# Designing an antibody against a nitrile hydratase domain protein

A histidine on a helix near the target's N terminus lay among the loops of our starting antibody, within reach of both chains. The target was a nitrile hydratase alpha/thiocyanate hydrolase gamma domain-containing protein from Paenibacillaceae.

Its sequence was: MSINQMHMNQIVQRAWEDATFKEKLLADPKAAIKELLGISIPDHIQLTTIEEKLNQYVLVLPPNPSEVVKDTPVAKKGVWH

The antibody Fv began as: VH: QVQLVQSGAEVKKPGASVKVSCKASGYTFTLYLISWVRQAPGQGLEWMGVIDPRGNKLYAQKLQGRVTMTTDTSTSTAYMELRSLRSDDTAVYYCARWDLGKMDVWGQGTTVTVSS VL: DIQMTQSPSSLSASVGDRVTITCRASEDVIFLLSWYQQKPGKAPKLLIYAADNLYTGVPSRFSGSGSGTDFTLTISSLQPEDFATYYCQQYLDTSTFGQGTKLEIK

In silico complex, binder last:
Amino acid sequence: MSINQMHMNQIVQRAWEDATFKEKLLADPKAAIKELLGISIPDHIQLTTIEEKLNQYVLVLPPNPSEVVKDTPVAKKGVWH
Amino acid sequence: QVQLVQSGAEVKKPGASVKVSCKASGYTFTLYLISWVRQAPGQGLEWMGVIDPRGNKLYAQKLQGRVTMTTDTSTSTAYMELRSLRSDDTAVYYCARWDLGKMDVWGQGTTVTVSS
Amino acid sequence: DIQMTQSPSSLSASVGDRVTITCRASEDVIFLLSWYQQKPGKAPKLLIYAADNLYTGVPSRFSGSGSGTDFTLTISSLQPEDFATYYCQQYLDTSTFGQGTKLEIK
């Protein structure tokens, strides 16, 4: 577990408790986080939210391992989507 | 009024243990992480670790095996225990709440002195 | 552990000066960096979180910038109450503080 994951878990917990925030988070996560939580995420960071549903599967394609330099920040930080 | 109040100063001998308490008030304790930070005399801040409301913990690598962080949600209190104390553990120990990158409310600090 | 190196270690400046303090991470920390002010005998106070987000109640003369490994705290017009030591903190996986920058007012 990382501190980054602990913060993400706080966001998820808030979405479970506030349906309006959940809907905004799914529609435009950076705007929802800014509006409700007061955090401006830098423009070059892309944030995607996907709600897990019964019989819905998400395939995440990581970078090709043969082309990735080991210990890159992206490979280490793979919990941010 | 949001507040973290820590237990009083401690004087310990090398090899002993210390347990510092951090009582929270004025906010919903279970919505925040609690982090511990120490500062040796004349030195900078040193992050010690963090605990979430579910009891998940993450410690600084230097302190692995010597530190234990716990919470008691019924009393809104966080605890930090440091074992096998050495003279270089002499410091002011702080607790702070942590929310989405904001370590915004800090305890008053607890001075722990380790001397023979 | 990700090491944080602050520059300069200390500086002196006059009221009204523009002051910049830099923090360099040994690894990319994205934007997960905060800045703190600490006066002698006091707990640290949060200034900036998530690289450039000004904490509520902090004067607007304080600003943060940067991403990745290089971050900057700026005080646009130094005031007498800004005499303090300043720390950066990264919080990606574990957390580490920079060694601090002592700001003295002439």

Nothing was measured in a lab: every structure and every outcome was a computed prediction. Residues were numbered sequentially along each chain, not by an antibody convention, and those labelled heavy-chain or light-chain belonged to the binder. A script made each candidate by introducing swaps into the parent sequence, meaning the best design so far, and only improvements were carried forward.

1. We began with heavy-chain p.Leu58Val in CDR-H2, where leucine had rested against target Ser2. Our calculations indicated that the swap favored complex formation, and it entered the parent sequence. Valine met target Met1 and Met6 as well as Ser2, and heavy-chain Trp98 gained a hydrogen bond to that histidine, target His7. The shorter, branched side chain probably let the target's N terminus settle closer.

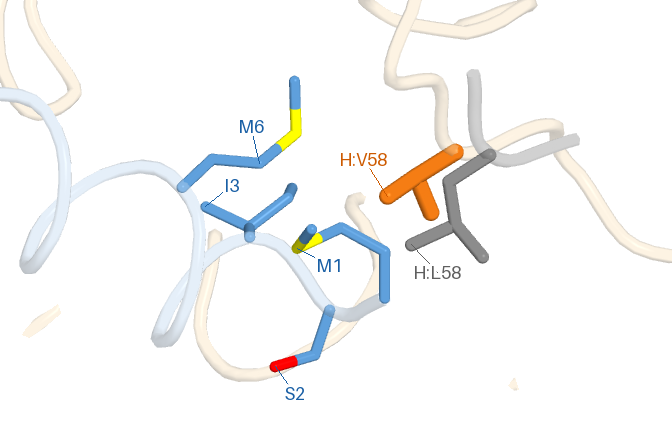
Heavy-chain p.Leu58Val beside target Met1, Ser2, Ile3 and Met6, with the old side chain gray, the new one orange and target residues blue. The close-ups each come from a single predicted structure, whose polar contacts are dashed; only those that persist from model to model count as bonds in the text.

2. This candidate paired heavy-chain p.Val58Leu, beside target Met1, Ser2 and Met6, with light-chain p.Asp93Glu in CDR-L3, where aspartate had touched target Ser2 and bonded backbone to backbone with Ile3. Our model suggested that the pair hindered recognition of the target. Glutamate kept the aspartate's contacts, but leucine reached only Ser2, and the bond from heavy-chain Trp98 to target His7 disappeared. Undoing the earlier swap was the likely cause.

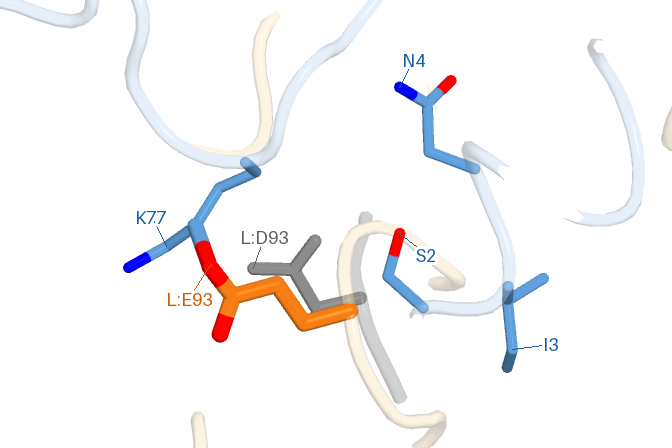
Light-chain p.Asp93Glu with target Ser2, Ile3, Asn4 and Lys77.

3. Heavy-chain p.Asp52His changed a CDR-H2 residue lying against target Met6, while light-chain p.Ser95Thr changed a CDR-L3 residue that grazed target Ile3. With these swaps, the complex was predicted to form far less readily. No reliable binding arrangement emerged. A bulkier ring may have crowded the methionine, but the two effects could not be separated.

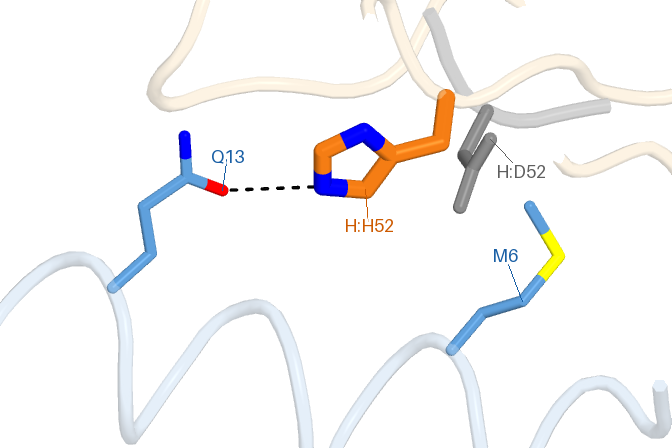
Heavy-chain p.Asp52His with target Met6 and Gln13.

4. Light-chain p.Asn53Arg lengthened a CDR-L2 side chain that had skimmed target Gly38, Ile39 and Ser40. The binder's computed hold on the target was essentially unchanged, so asparagine stayed. Arginine formed hydrogen bonds to Ser40 and the Gly38 backbone, but light-chain Phe31 left target Ile45, and light-chain Leu92 lost its backbone bond to target Asn4. Gains and losses may have cancelled.

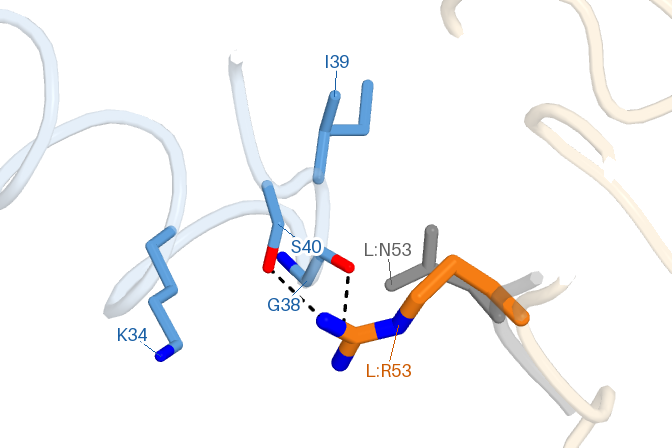
Light-chain p.Asn53Arg with target Lys34, Gly38, Ile39 and Ser40.

5. Next came heavy-chain p.Arg54Pro and p.Leu100Ile with light-chain p.Leu92Phe. The arginine had brushed target Asn9 and Gln13. Heavy-chain Leu100, in CDR-H3, had nestled among target His7, Gln10, Ile11, Leu37 and Ile39, while light-chain Leu92 had met target Asn4 and Lys77. This sequence was predicted to bind about as tightly and was not kept. Proline made no lasting contact, isoleucine lost His7 and Ile39, and phenylalanine kept only the backbone bond to Asn4. The contacts did not explain why these losses were tolerated.

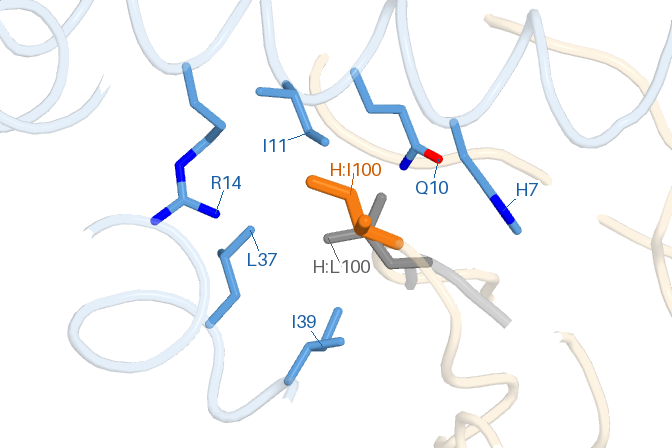
Heavy-chain p.Leu100Ile with target His7, Gln10, Ile11, Leu37 and Ile39.

6. Heavy-chain p.Leu31Phe and p.Tyr32Phe, both in CDR-H1, accompanied light-chain p.Tyr91Ser in CDR-L3. The leucine's backbone had bonded to target Gln10, its neighbor had grazed Gln10 and Arg14, and the light-chain tyrosine had leaned on target His7. Our calculations indicated that the combination disfavored complex formation. The backbone bond survived, but serine scarcely reached His7. Losing the aromatic ring there plausibly outweighed new contacts from heavy-chain Val50 and Val58 to target Ile3, although that swap was not tested alone.

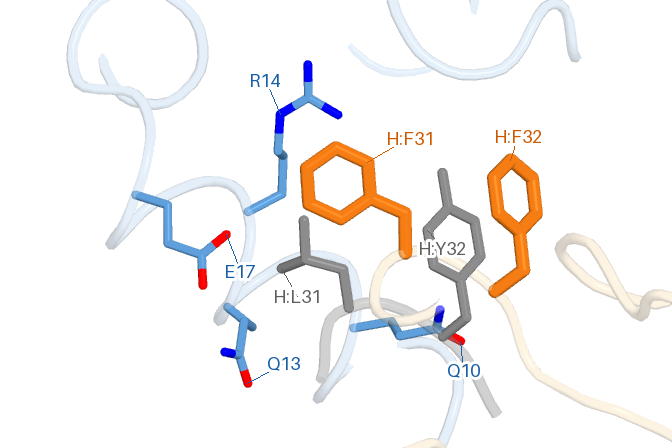
Heavy-chain p.Leu31Phe and p.Tyr32Phe with target Gln10, Gln13, Arg14 and Glu17.

7. This candidate combined heavy-chain p.Asp52Lys, against target Met6, heavy-chain p.Leu100Met, in the pocket around target Ile11 and Leu37, and light-chain p.Thr94Phe, at the edge of target Ile3. Our model suggested that these swaps severely hindered recognition, and it could not place the antibody with confidence. Reversing the charge at heavy-chain position 52 was one possible cause, but either companion could have contributed.

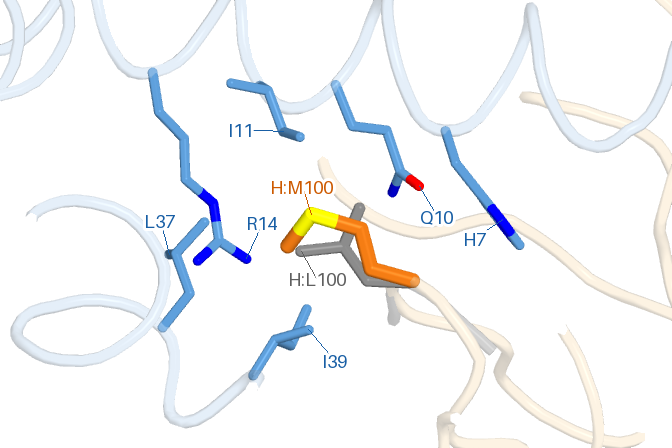
Heavy-chain p.Leu100Met with target His7, Gln10, Ile11, Leu37 and Ile39.

8. Heavy-chain p.Val58Phe put an aromatic ring where valine had met target Met1, Ser2 and Met6. After this swap, the complex was expected to form less readily. Phenylalanine kept Met1 and Ser2 but missed Met6, and light-chain Leu92 lost its backbone bond to target Asn4. Like leucine, it seemed too large for the target's N terminus to seat well.

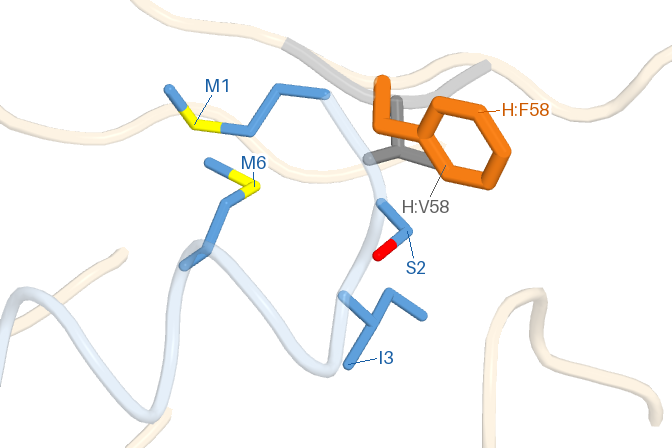
Heavy-chain p.Val58Phe with target Met1, Ser2, Ile3 and Met6.

9. Heavy-chain p.Leu100Ile returned to the pocket around target Ile11 and Leu37, now with light-chain p.Asn53Thr beside the target's Gly38 to Ser40 loop. The modelled hold stayed about the same, and neither swap was retained. Isoleucine gave up target Ile39, which light-chain Ala50 picked up, and threonine merely skimmed the loop. Light-chain Tyr49 moved its hydrogen bond from the backbone of target Gly38 to that of Leu37. Small rearrangements apparently absorbed these conservative changes.

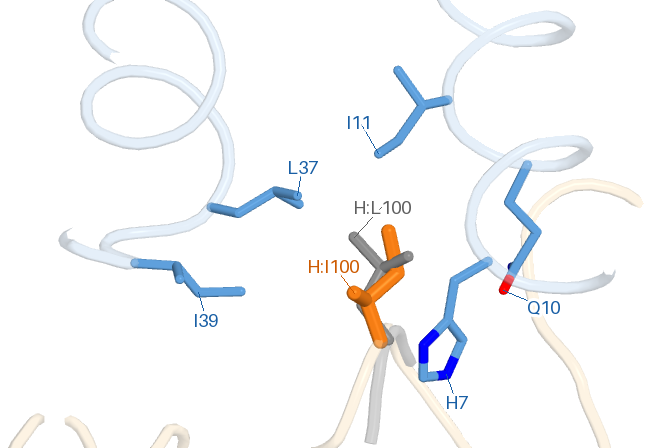
Heavy-chain p.Leu100Ile among target His7, Gln10, Ile11, Leu37 and Ile39.

10. Heavy-chain p.Ile51Met and p.Asp52His came with light-chain p.Tyr91Leu. The isoleucine had grazed target Met6, the aspartate had pressed against it, and the tyrosine had rested on target His7. This sequence was predicted to bind more loosely. The new methionine remained peripheral, histidine traded Met6 for a hydrogen bond to target Gln13, and leucine hardly reached His7. The new bond probably could not repay the lost packing, though no single swap could be blamed.

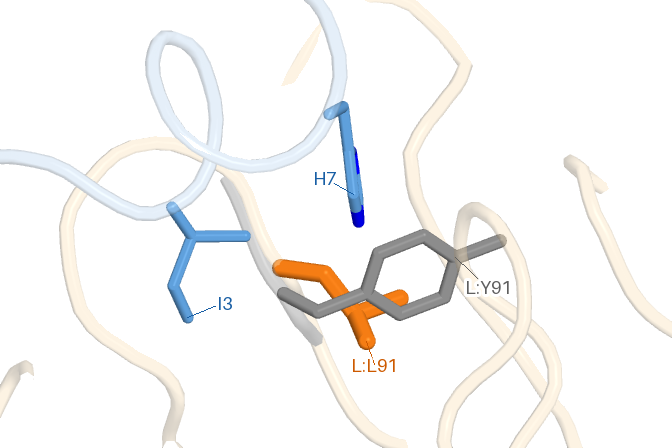
Light-chain p.Tyr91Leu with target Ile3 and His7.

11. Heavy-chain p.Leu31Ile altered the CDR-H1 residue whose backbone had bonded to target Gln10. Our calculations indicated that it was roughly neutral toward complex formation, so leucine remained. Isoleucine made the same bond, presumably because a main-chain interaction depended little on how the side chain branched.

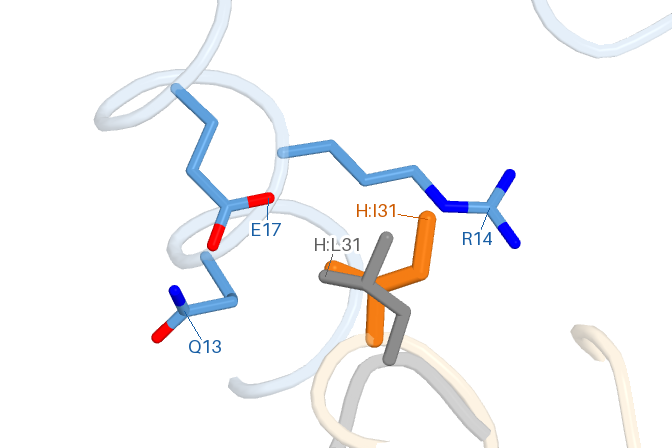
Heavy-chain p.Leu31Ile with target Gln13, Arg14 and Glu17.

12. Heavy-chain p.Leu33Val shortened a CDR-H1 side chain that had lain across target Met6 and Gln10. Our model suggested that this hindered recognition. Valine lost Met6 and only brushed Gln10, while heavy-chain Trp98 lost its hydrogen bond to target His7. Leucine's length appeared necessary to span these neighboring turns of the helix.

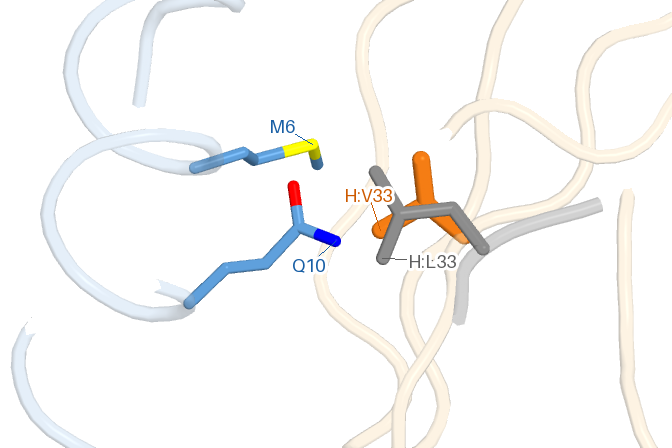
Heavy-chain p.Leu33Val with target Met6 and Gln10.

13. Three heavy-chain swaps came together: p.Leu33Tyr against target Met6 and Gln10, p.Val58Tyr against the target's N terminus, and p.Trp98Thr in CDR-H3, where tryptophan had covered target Ile3 and bonded to His7. The complex was predicted to form far less readily, with no trustworthy structure to inspect. Plausibly, the tyrosines crowded snug sites while threonine left a cavity, but their individual costs were unknown.

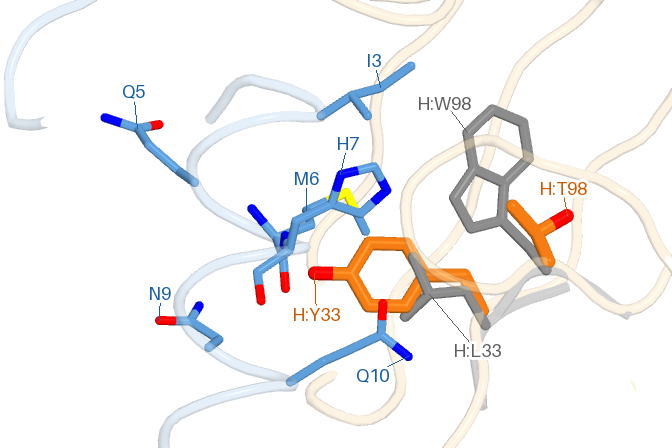
Heavy-chain p.Leu33Tyr and p.Trp98Thr, laid onto the parent's pose, with target Ile3, Met6, His7 and Gln10.

14. Heavy-chain p.Gly101Met added a side chain where the CDR-H3 backbone had bonded to target His7, and light-chain p.Phe31Ser removed a CDR-L1 ring from target Ile41, Pro42 and Ile45. With both, the predicted hold loosened. Methionine reached target Leu37 and Ile39, while serine found no stable partner. Heavy-chain Leu100 took over the backbone bond to His7, but heavy-chain Trp98 lost its own His7 bond and its contact with target Ile3. This disturbance of CDR-H3 may have mattered, although the lost ring could also have contributed.

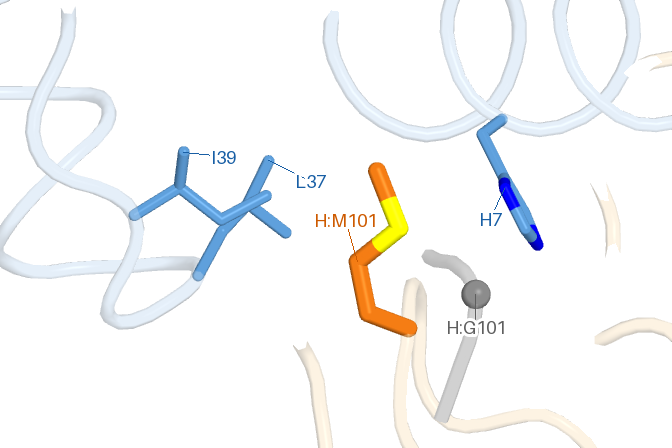
Heavy-chain p.Gly101Met with target His7, Leu37 and Ile39.

15. This candidate carried heavy-chain p.Thr30Ile, p.Val50Ile and p.Leu100Phe, one in each CDR. Threonine had lacked a steady partner, valine had touched target Met6, and leucine had occupied the pocket around target Ile11 and Leu37. The sequence was predicted to bind more tightly and became the parent sequence. In the heavy chain, Ile30 gained a backbone bond to target Gln10, Ile50 kept Met6, Phe100 kept all the pocket contacts, and Leu31 reached target Gln13 and Glu17. Fuller hydrophobic packing may have outweighed the loss of backbone bonds to target His7 and Asn4 and of a salt bridge between heavy-chain Asp99 and target Arg14. The credit belonged to the trio.

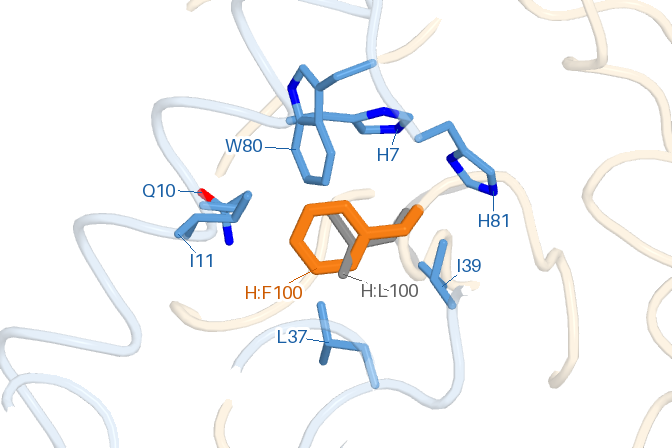
Heavy-chain p.Leu100Phe with target His7, Gln10, Ile11, Leu37 and Ile39.

16. Heavy-chain p.Leu33Val, against target Met6 and Gln10, was joined by light-chain p.Asp28Ser and p.Leu32Lys in CDR-L1. There, aspartate had made no lasting contact and leucine had grazed target Val79 and Trp80. Our calculations indicated that the set strongly disfavored complex formation, and they yielded no dependable arrangement. The valine had already been unfavorable alone, and a new charge near the interface may have compounded the effect.

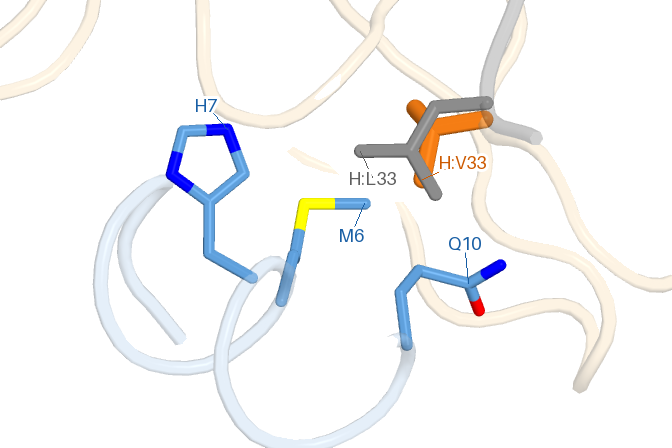
Heavy-chain p.Leu33Val, laid onto the parent's pose, with target Met6, His7 and Gln10.

17. Heavy-chain p.Lys57Ser changed a CDR-H2 residue that had brushed target Met1 and Met6, and light-chain p.Phe31Leu replaced a ring resting on target Pro42 and Ile45. Our model suggested that the pair enhanced recognition, and both were kept. Serine stayed peripheral and leucine had no steady partner, but heavy-chain Asp99 regained its salt bridge to target Arg14, and light-chain Ala50 met target Gly38. The benefit seemed indirect, perhaps a shift in seating, and could not be assigned to either swap.

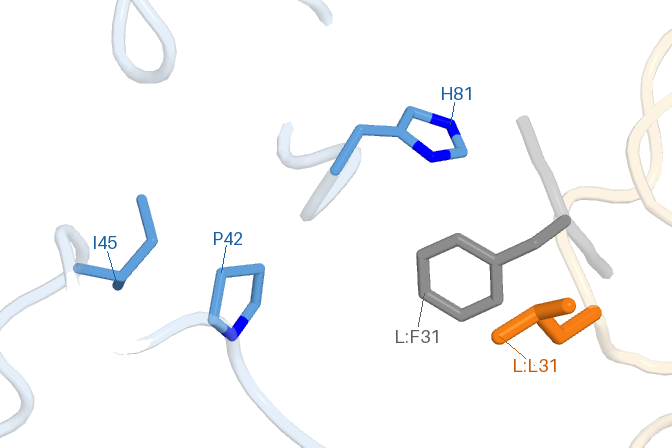
Light-chain p.Phe31Leu with target Pro42, Ile45 and His81.

That candidate was the best overall, with predicted binding far better than at the start. It carried heavy-chain p.Thr30Ile, p.Val50Ile, p.Lys57Ser, p.Leu58Val and p.Leu100Phe, plus light-chain p.Phe31Leu.

Its sequence was: VH: QVQLVQSGAEVKKPGASVKVSCKASGYTFILYLISWVRQAPGQGLEWMGIIDPRGNSVYAQKLQGRVTMTTDTSTSTAYMELRSLRSDDTAVYYCARWDFGKMDVWGQGTTVTVSS VL: DIQMTQSPSSLSASVGDRVTITCRASEDVILLLSWYQQKPGKAPKLLIYAADNLYTGVPSRFSGSGSGTDFTLTISSLQPEDFATYYCQQYLDTSTFGQGTKLEIK

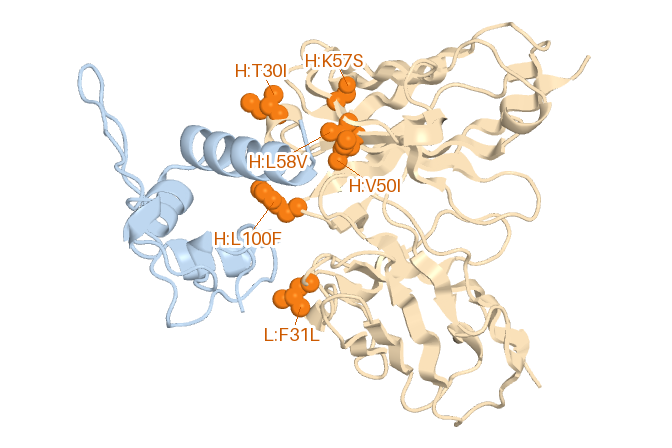
The whole final complex, with the target pale blue, the binder pale orange and side chains differing from the start as orange spheres.

So what did this target want? The predictions favored well-fitted hydrophobic side chains along its N-terminal helix. In the heavy chain, that meant a compact valine at 58 beside target Met1 and Ser2, leucine at 33 across target Met6 and Gln10, valine or isoleucine at 50, and tryptophan at 98 against target Ile3 and His7. Heavy-chain position 100, facing target Ile11 and Leu37, accepted leucine or isoleucine and held phenylalanine in the best design.

Polar contacts framed this modelled core. The backbones of heavy-chain residues 30 and 31 bonded to target Gln10, heavy-chain Asp99 paired with target Arg14, and the backbone of light-chain Asp93 met that of target Ile3.

The predictions argued against enlarging heavy-chain Val58 or shortening heavy-chain Leu33. Less certainly, because those swaps always had companions, they favored keeping heavy-chain Asp52, Trp98 and Gly101 and light-chain Tyr91. Extra hydrogen bonds at the rim brought no computed gain by themselves, so the first thing to protect was the close fit around target Met6 and His7.